# Minibinder mutations against a TetR family regulator

The target is a TetR family transcriptional regulator from Actinomycetes.

Target sequence: MSPEERRRMIVQSVLPLLVEHGSGVTTSQIARAAGIGEGTVFRVFKDKDELFATCFAEALKPDQVLDAIAVIDLEQSLDDRLVEAADALSAHLQRMGALMAVMHGSGRRPEHRHDPGDGRDRRKESMTAMREAMAELFEPERERLRLPAAQLAALFLSLLFSGRMRFDANGDEPTTMELVDVFLNGAVEAA

Starting binder: SENADIVIKIIDENYDDDPKLVEKGKEVVRMLAAADDLSLDELFTQFLYFAFFYDLLHLGDDQ

Computed backbone of the complex, before any changes:
Amino acid sequence: MSPEERRRMIVQSVLPLLVEHGSGVTTSQIARAAGIGEGTVFRVFKDKDELFATCFAEALKPDQVLDAIAVIDLEQSLDDRLVEAADALSAHLQRMGALMAVMHGSGRRPEHRHDPGDGRDRRKESMTAMREAMAELFEPERERLRLPAAQLAALFLSLLFSGRMRFDANGDEPTTMELVDVFLNGAVEAA
Amino acid sequence: SENADIVIKIIDENYDDDPKLVEKGKEVVRMLAAADDLSLDELFTQFLYFAFFYDLLHLGDDQ
């Protein structure tokens, strides 16, 4: 196993603990979750700060949400496909938000390159990958789409993210299912 | 609010992105905190929704 694969395995074991417990996670909990000794964890990572920064950088990657979308069963209805994908995307962003909150007490910068705009490039790559994955969910309905699948994917993502922004504490926020239903009545030709 | 100030500080210190996006995202955080009693993780999540929405609005701009 390469050093990078070992680091990734440890990070994947620790991520759920960070989401659940925040910065209060203990070294013992980390070691137990990873199935290794505490000494082994800190031979791979210099300290807890490096481990947490690596966990945050890993959580920014879309890999898990892209995998979740890629395995969505295309034989189910388009409604159900889009609801499942929307829920996976929302969970991904909520996990990222929780991990940013974990950095609250440290003020610590992630260990990485200092090139300006690295975060912008990563976000744009993630969005491109998300759009491509979403576009594939429309393939069974290709002949009935009112716009190209890529455009519908971009529109759906725009609707989903703006619909999840809370502008009014008393507002009637649509559920994922309501959002998908409204979107599909405009995106697909009537039968 | 105290949560908005904490979130804004962390964004300024740690979030590497387009400066125009970051400034507008901090304004969104301030507005949400004034209108709603959101936790730190909720405010961070809202900032991230804004960041991804911001990029989608500019899909045709970079050509």
């Amino acid at each position: 196993m390469s050093p990078e694969e070992r680091r990734r395995m440890i990070v994947q074991s620790v991520l759920p603990l960070l989401v659940e417990h925040g910065s209060g996670v203990t070294t013992s909990q980390i070691a137990r979750a990873a199935g290794i000794g505490e000494g082994t964890v800190f031979r791979v990572f210099k300290d807890k700060d490096e481990l947490f920064a690596t966990c945050f950088a890993e959580a920014l990657k879309p890999d898990q949400v892209l995998d979740a979308i890629a395995v969505i069963d295309l034989e189910q209805s388009l409604d159900d496909r889009l609801v499942e994908a929307a829920d996976a995307l929302s969970a991904h962003l909520q996990r990222m938000g929780a991990l940013m909150a974990v950095m609250h007490g440290s003020g610590r910068r992630p260990e990485h390159r200092h090139d300006p705009g690295d975060g912008r490039d990563r976000r744009k790559e993630s969005m491109t990958a998300m759009r491509e994955a979403m576009a594939e969910l429309f393939e069974p309905e290709r002949e009935r789409l009112r716009l190209p699948a890529a455009q519908l994917a971009a529109l759906f993502l725009s609707l989903l993210f703006s619909g999840r922004m809370r502008f009014d504490a008393n507002g009637d926020e649509p559920t994922t299912m309501e959002l998908v239903d409204v979107f599909l009545n405009g995106a697909v030709e009537a039968a | 609010s105290e949560n908005a100030d904490i979130v804004i500080k962390i964004i300024d210190e740690n979030y590497d992105d387009d400066p125009k996006l970051v400034e507008k995202g901090k304004e969104v955080v301030r507005m949400l905190a004034a209108a709603d009693d959101l936790s730190l993780d909720e405010l961070f999540t809202q900032f991230l929704y804004f960041a991804f929405f911001y990029d989608l609005l500019h899909l045709g701009d970079d050509q």

All structures here are computed, and the effects on binding are predictions that no experiment has tested.

## F to E at position 50, F to G at 52, L to R at 59

Problem: What follows from replacing these hydrophobic residues in the binder's third helix?

Solution: Binding is predicted to weaken, and the mutant cannot be placed reliably. Beforehand, binder F50 touches target M165, L59 meets target R131, and F52 nestles among target L93, R123, M127, M130 and F161. Losing that packing may be the cost.

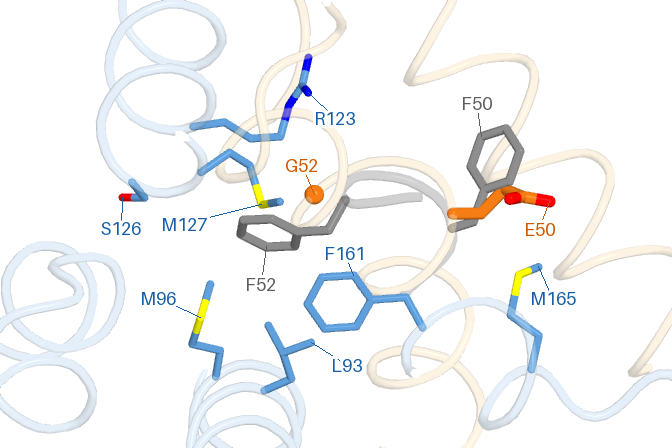
F to G at position 52 and F to E at 50, overlaid on the earlier pose near target L93, F161 and M165 (old side chains gray, new orange, target blue). Dashes in these pictures mark polar contacts in a single prediction; only those that persist from model to model count as bonds in the text.

## N to H at position 14, L to E at 32, A to Q at 51

Problem: How does a mutation in each helix fare?

Solution: The combination is predicted to weaken binding and yields no dependable pose. Originally, binder N14 and L32 rest against target M103 and R166, respectively, while A51 grazes target R123. No single cause can be identified.

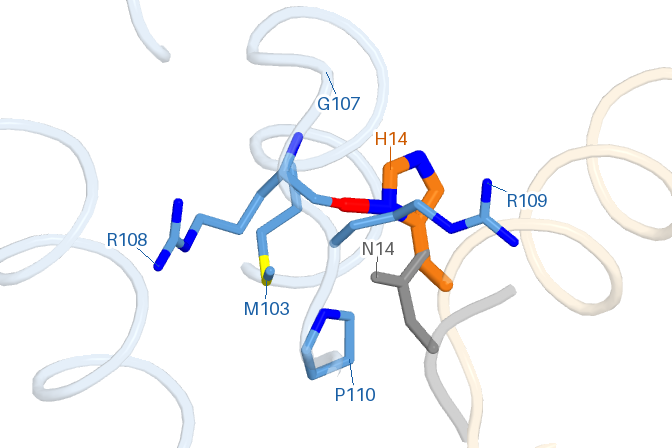
N to H at position 14, near target M103 and R108.

## F to H at position 52

Problem: Does a smaller, more polar ring matter here?

Solution: Predicted binding hardly changes. Histidine keeps target L93, M127 and F161 but loses R123 and M130, suggesting those two contacts are dispensable. The starting design remains the running best.

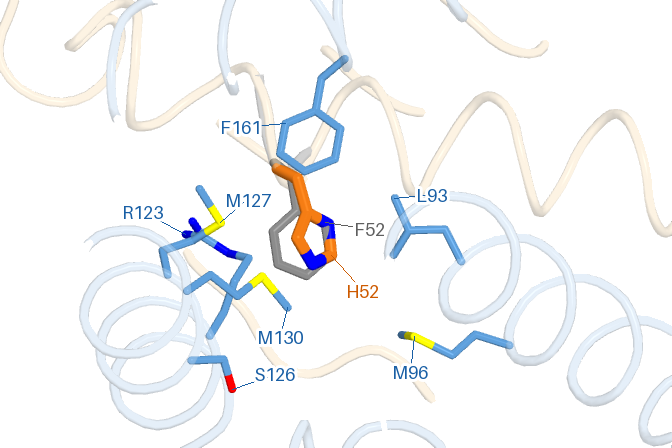
F to H at position 52, among target L93, M127 and F161.

## I to Y at position 10

Problem: What does an aromatic side chain do at this first-helix site?

Solution: It is predicted to strengthen binding, and the mutant becomes the running best. Isoleucine reaches only target H104, whereas tyrosine also covers M100 and M103, plausibly because its broad ring suits flexible, nonpolar methionines. Binder Y15 additionally meets target M100, and binder F44 gains target H104.

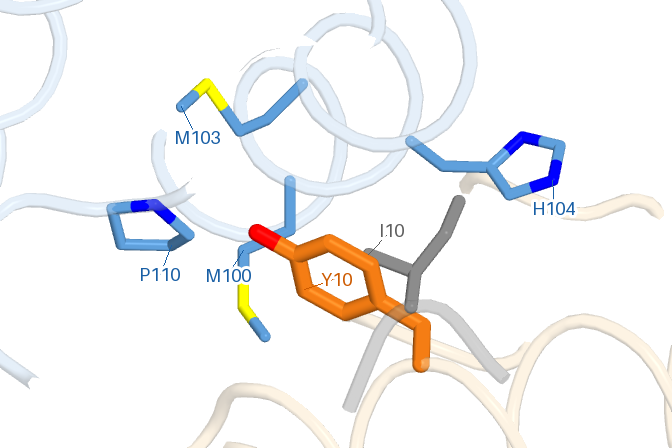
I to Y at position 10, beside target M100, M103 and H104.

## F to H at position 52, alongside Y10

Problem: How does histidine behave once the binder carries Y10?

Solution: Predicted binding again holds level, so the mutation is not kept. Its contacts narrow to target L93, M127 and F161, as before.

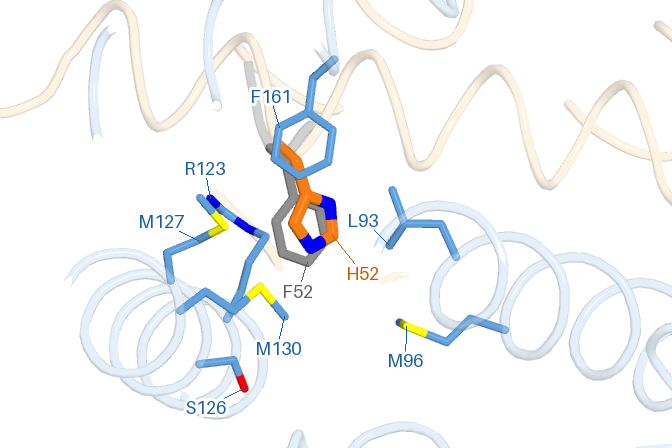
F to H at position 52, with target M127, M130 and F161.

## D to A at position 41

Problem: Does the charge matter at this site early in the third helix?

Solution: Removing it leaves predicted binding similar. Both side chains lie against target A98, so the carboxylate appears unnecessary.

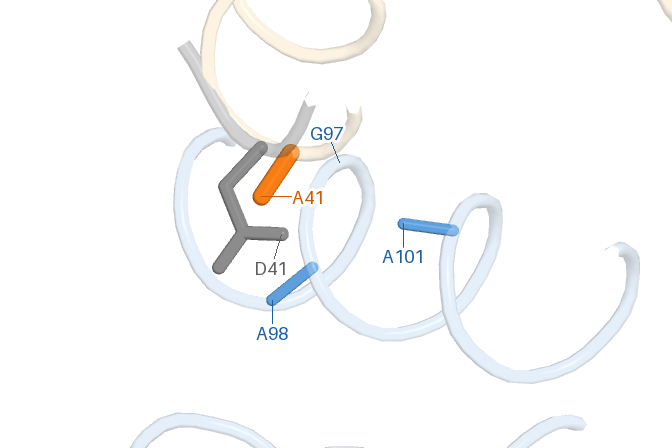
D to A at position 41, beside target A98.

## L to I at position 48

Problem: What comes of moving a side-chain branch midway along the third helix?

Solution: No appreciable change in binding is predicted. Isoleucine retains target M96 and M100 and adds L93, while binder M31 loses target F167. This greasy patch seems to accept either shape.

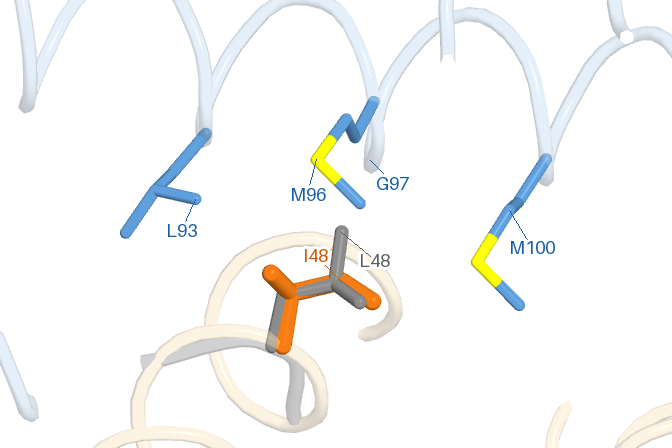
L to I at position 48, near target L93, M96 and M100.

## K to D at position 9, D to S at 41, F to H at 52

Problem: How does a first-helix charge reversal combine with these third-helix mutations?

Solution: Together they are predicted to strengthen binding greatly, and all enter the running best. Binder position 9 has no stable target contact before or after. S41 replaces simple contact with a hydrogen bond to the backbone of target A98, and H52 retains target L93, M127 and F161.

In a binder loop, D17 gains hydrogen bonds to the backbone of target G119 and R120, D16 loses its bond to G119, and Y15 shifts from target M100 to R123. These rearrangements may help, but no single mutation can take the credit.

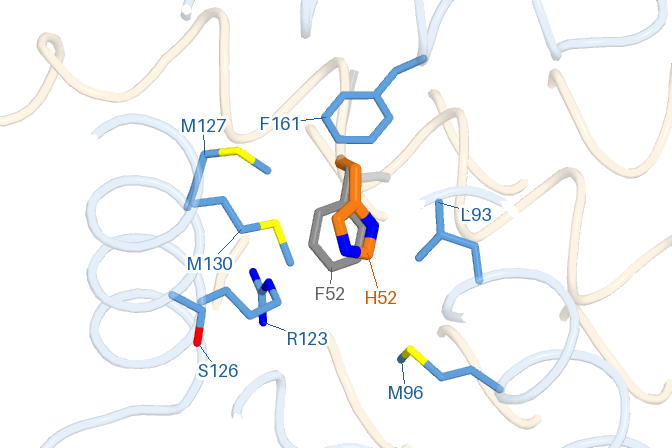
F to H at position 52, amid target L93, M127 and F161.

## Y to E at position 49

Problem: What if an acid replaces this third-helix ring?

Solution: Binding is predicted to stay about the same. Glutamate only brushes tyrosine's partners, target L93, F161 and R164, and binder Q46 loses target M165 and R166. The contacts do not explain this tolerance.

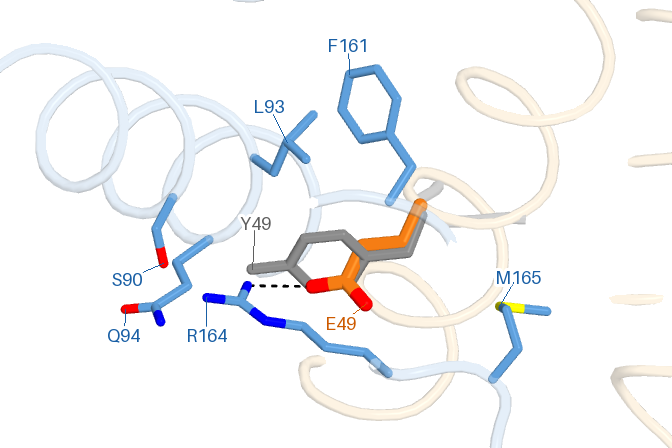
Y to E at position 49, near target L93, F161 and R164.

## L to A at position 40, H to L at 52, H to F at 58

Problem: How do these nonpolar replacements along the third helix fare?

Solution: They are predicted to weaken binding sharply. Binder position 40 loses target A101, and 58 loses its glancing contact with target K124. L52 keeps histidine's partners, while binder L59 trades target M127 for R120. With other contacts also gained, the size of the drop is hard to explain.

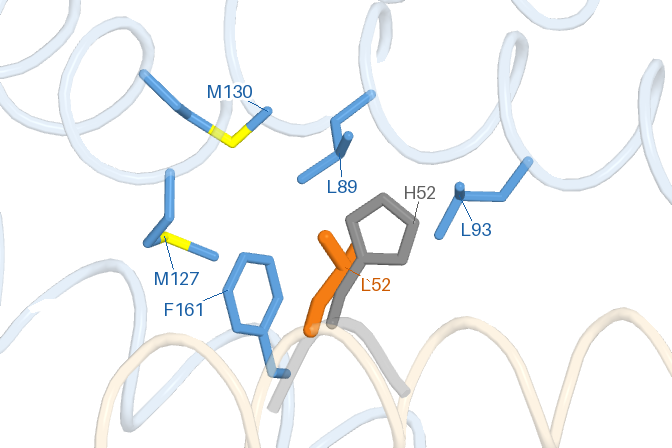
H to L at position 52, among target L93, M127 and F161.

## D to L at position 17, F to D at 44, L to A at 56

Problem: What happens when the loop loses an acid and the third helix gains one?

Solution: Predicted binding weakens greatly, with no trustworthy pose. Leucine cannot reproduce binder D17's side-chain hydrogen bonds to target G119 and R120. Aspartate probably suits target M100 and A101 less than phenylalanine does, and alanine may fall short of leucine's partners, target M127, L157 and S158. Any of these could contribute.

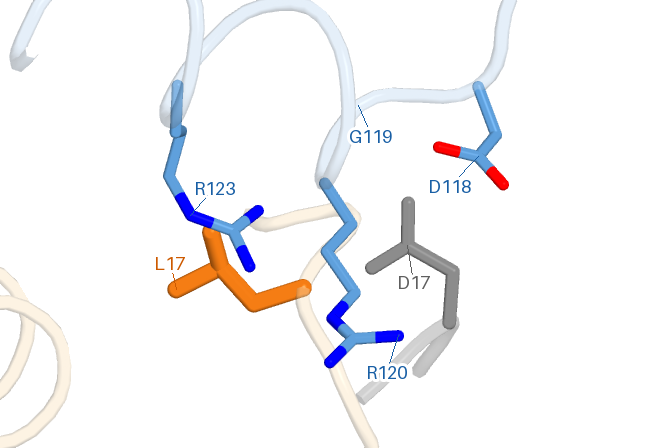
D to L at position 17, overlaid on the earlier pose near target G119 and R120.

## I to N at position 6, F to W at 50, H to I at 52

Problem: How does reshaping these first- and third-helix sites affect binding?

Solution: The mutations are predicted to weaken it. Binder N6 only skims target H104, where isoleucine sat snugly, although W50 meets target M165 more fully. I52 keeps histidine's partners, but binder F53 and L56 lose target F161 and S158, respectively. The losses may outweigh the added packing.

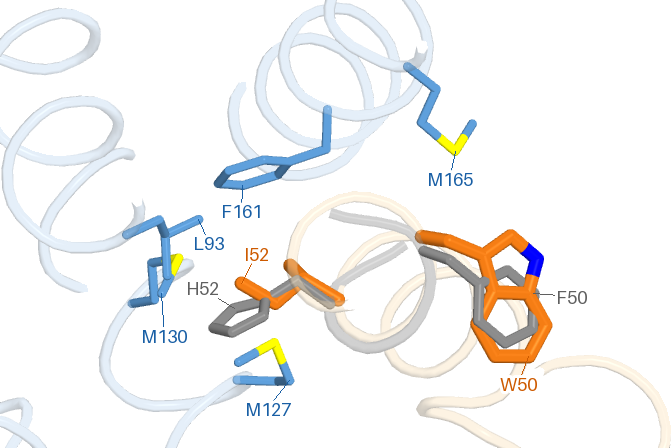
H to I at position 52 and F to W at 50, near target F161 and M165.

## D to W at position 18, F to H at 44, Y to I at 49

Problem: What comes of redistributing rings across the loop and third helix?

Solution: Much weaker binding is predicted, and the mutant's placement is uncertain. Tryptophan cannot form binder D18's salt bridges to target R120 and R123. Binder H44 brings polarity to a site facing target M100, while I49 lacks the ring that met target F161. Their effects cannot be separated.

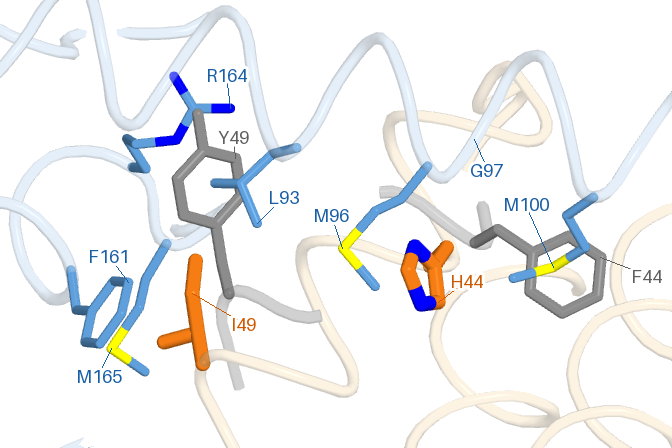
Y to I at position 49 and F to H at 44, near target M100 and F161.

## S to P at position 41

Problem: What does proline do near the start of the third helix?

Solution: Predicted binding is essentially unchanged. Contact with target A101 replaces the hydrogen bond to A98, suggesting that bond is not essential. Helices often tolerate proline in their first turn.

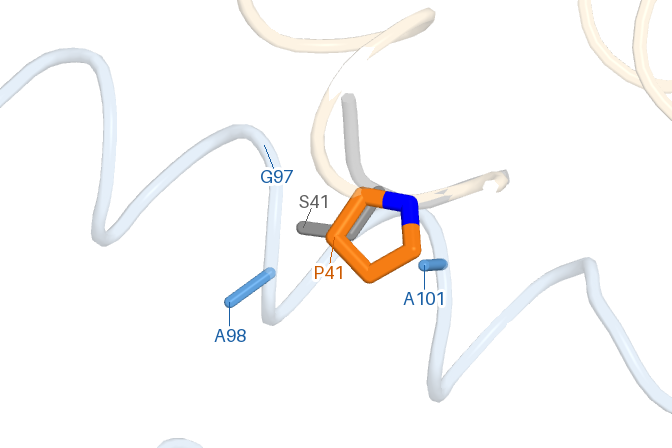
S to P at position 41, beside target A98 and A101.

## D to Q at position 18, S to N at 41, D to E at 55

Problem: Do exchanges among polar residues make a difference?

Solution: They make little difference to predicted binding. Binder Q18 loses its salt bridges but hydrogen-bonds to target R123, and N41 preserves the bond to target A98. Binder E55 gives up its salt bridge with target R123 while adding K124 and M127. These exchanges may balance out.

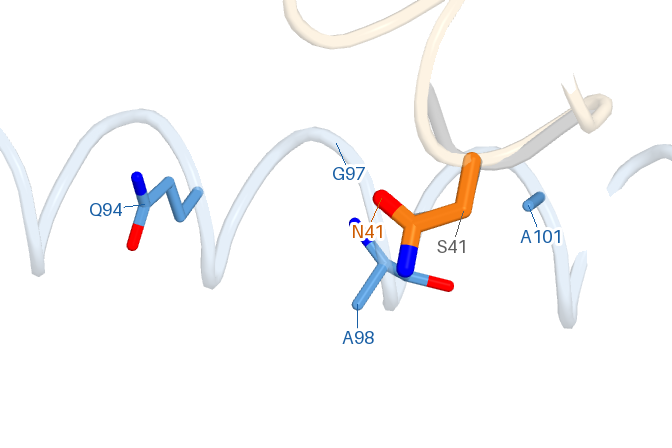
S to N at position 41, beside target A98.

## Y to I at position 10, E to Y at 42, Q to E at 46

Problem: How does restoring isoleucine combine with relocating a third-helix acid?

Solution: This is predicted to weaken binding. Binder I10 loses target M100, consistent with tyrosine's earlier advantage. Positions 42 and 46 lose a salt bridge and a hydrogen bond to target R166, and E46's new salt bridge with target R164 apparently cannot compensate.

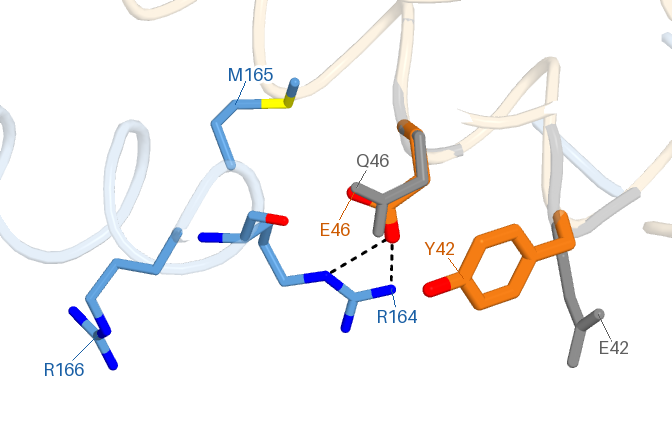
Q to E at position 46 and E to Y at 42, near target R164 and R166.

## D to E at position 18

Problem: Does the length of this loop acid matter?

Solution: Modeled binding stays comparable. Glutamate keeps the salt bridge with target R120 but not R123, and binder D17 loses its bond to target G119. The loop seems not to need every polar link.

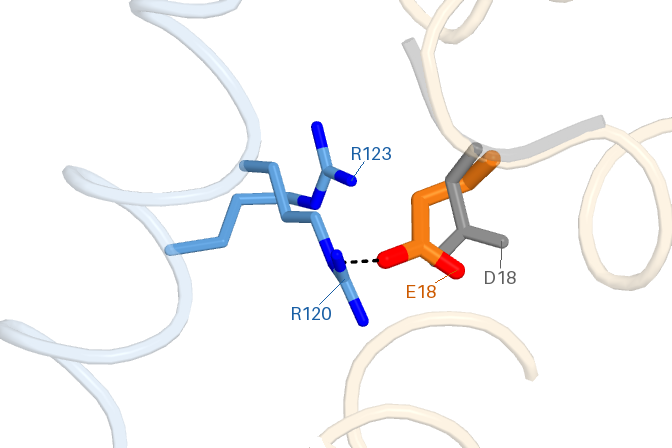
D to E at position 18, beside target R120 and R123.

## Y to N at position 10, F to M at 44, Y to Q at 49

Problem: What follows when these interface rings become open side chains?

Solution: Binding is predicted to weaken. Binder N10 loses target M100, though M44 retains phenylalanine's partners. Q49 trades target R164 for hydrogen bonds to the L160 and F161 backbone, and binder Q46 loses target M165 and R166. Reduced packing at position 10 is one plausible contributor.

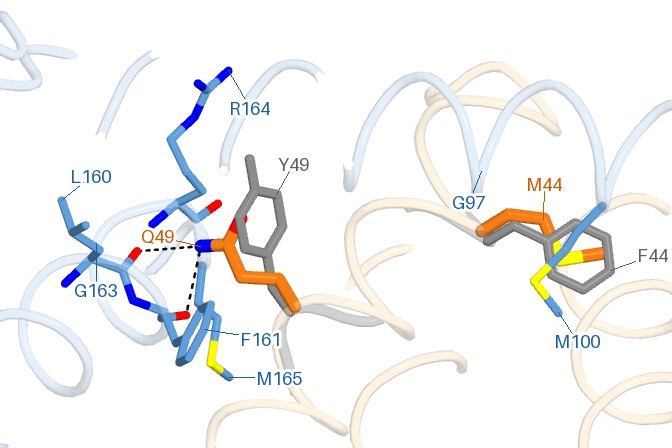
Y to Q at position 49 and F to M at 44, near target M100 and F161.

## What this target wants from a binder

The best design overall carries K to D at position 9, I to Y at 10, D to S at 41 and F to H at 52. It is predicted to bind far more strongly than the start.

Final binder: SENADIVIDYIDENYDDDPKLVEKGKEVVRMLAAADDLSLSELFTQFLYFAHFYDLLHLGDDQ

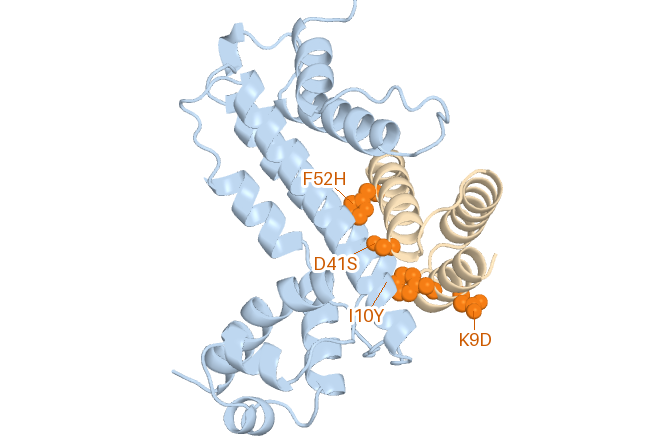
The final complex, with the target pale blue, the binder pale orange and mutated side chains as orange spheres.

The predictions favor a largely hydrophobic third-helix face, with binder F44, L48, F53 and L56 against the target surface around M96, M100, M127 and F161. Tyrosine at binder position 10, reaching target M100 and H104, has the clearest individual support. Position 52 accepts phenylalanine or histidine, 48 accepts leucine or isoleucine, 41 is permissive, and 49 tolerates glutamate.

Around that face, the favored design places polar side chains near target arginines: binder D17, D18 and D55 by target R120 and R123, and binder E42 and Q46 by target R166.

The predictions disfavor combinations that remove the ring at binder position 10 or 52, replace F44, or make 17 or 18 hydrophobic. Those warnings rest on grouped mutations, so each position's share remains uncertain.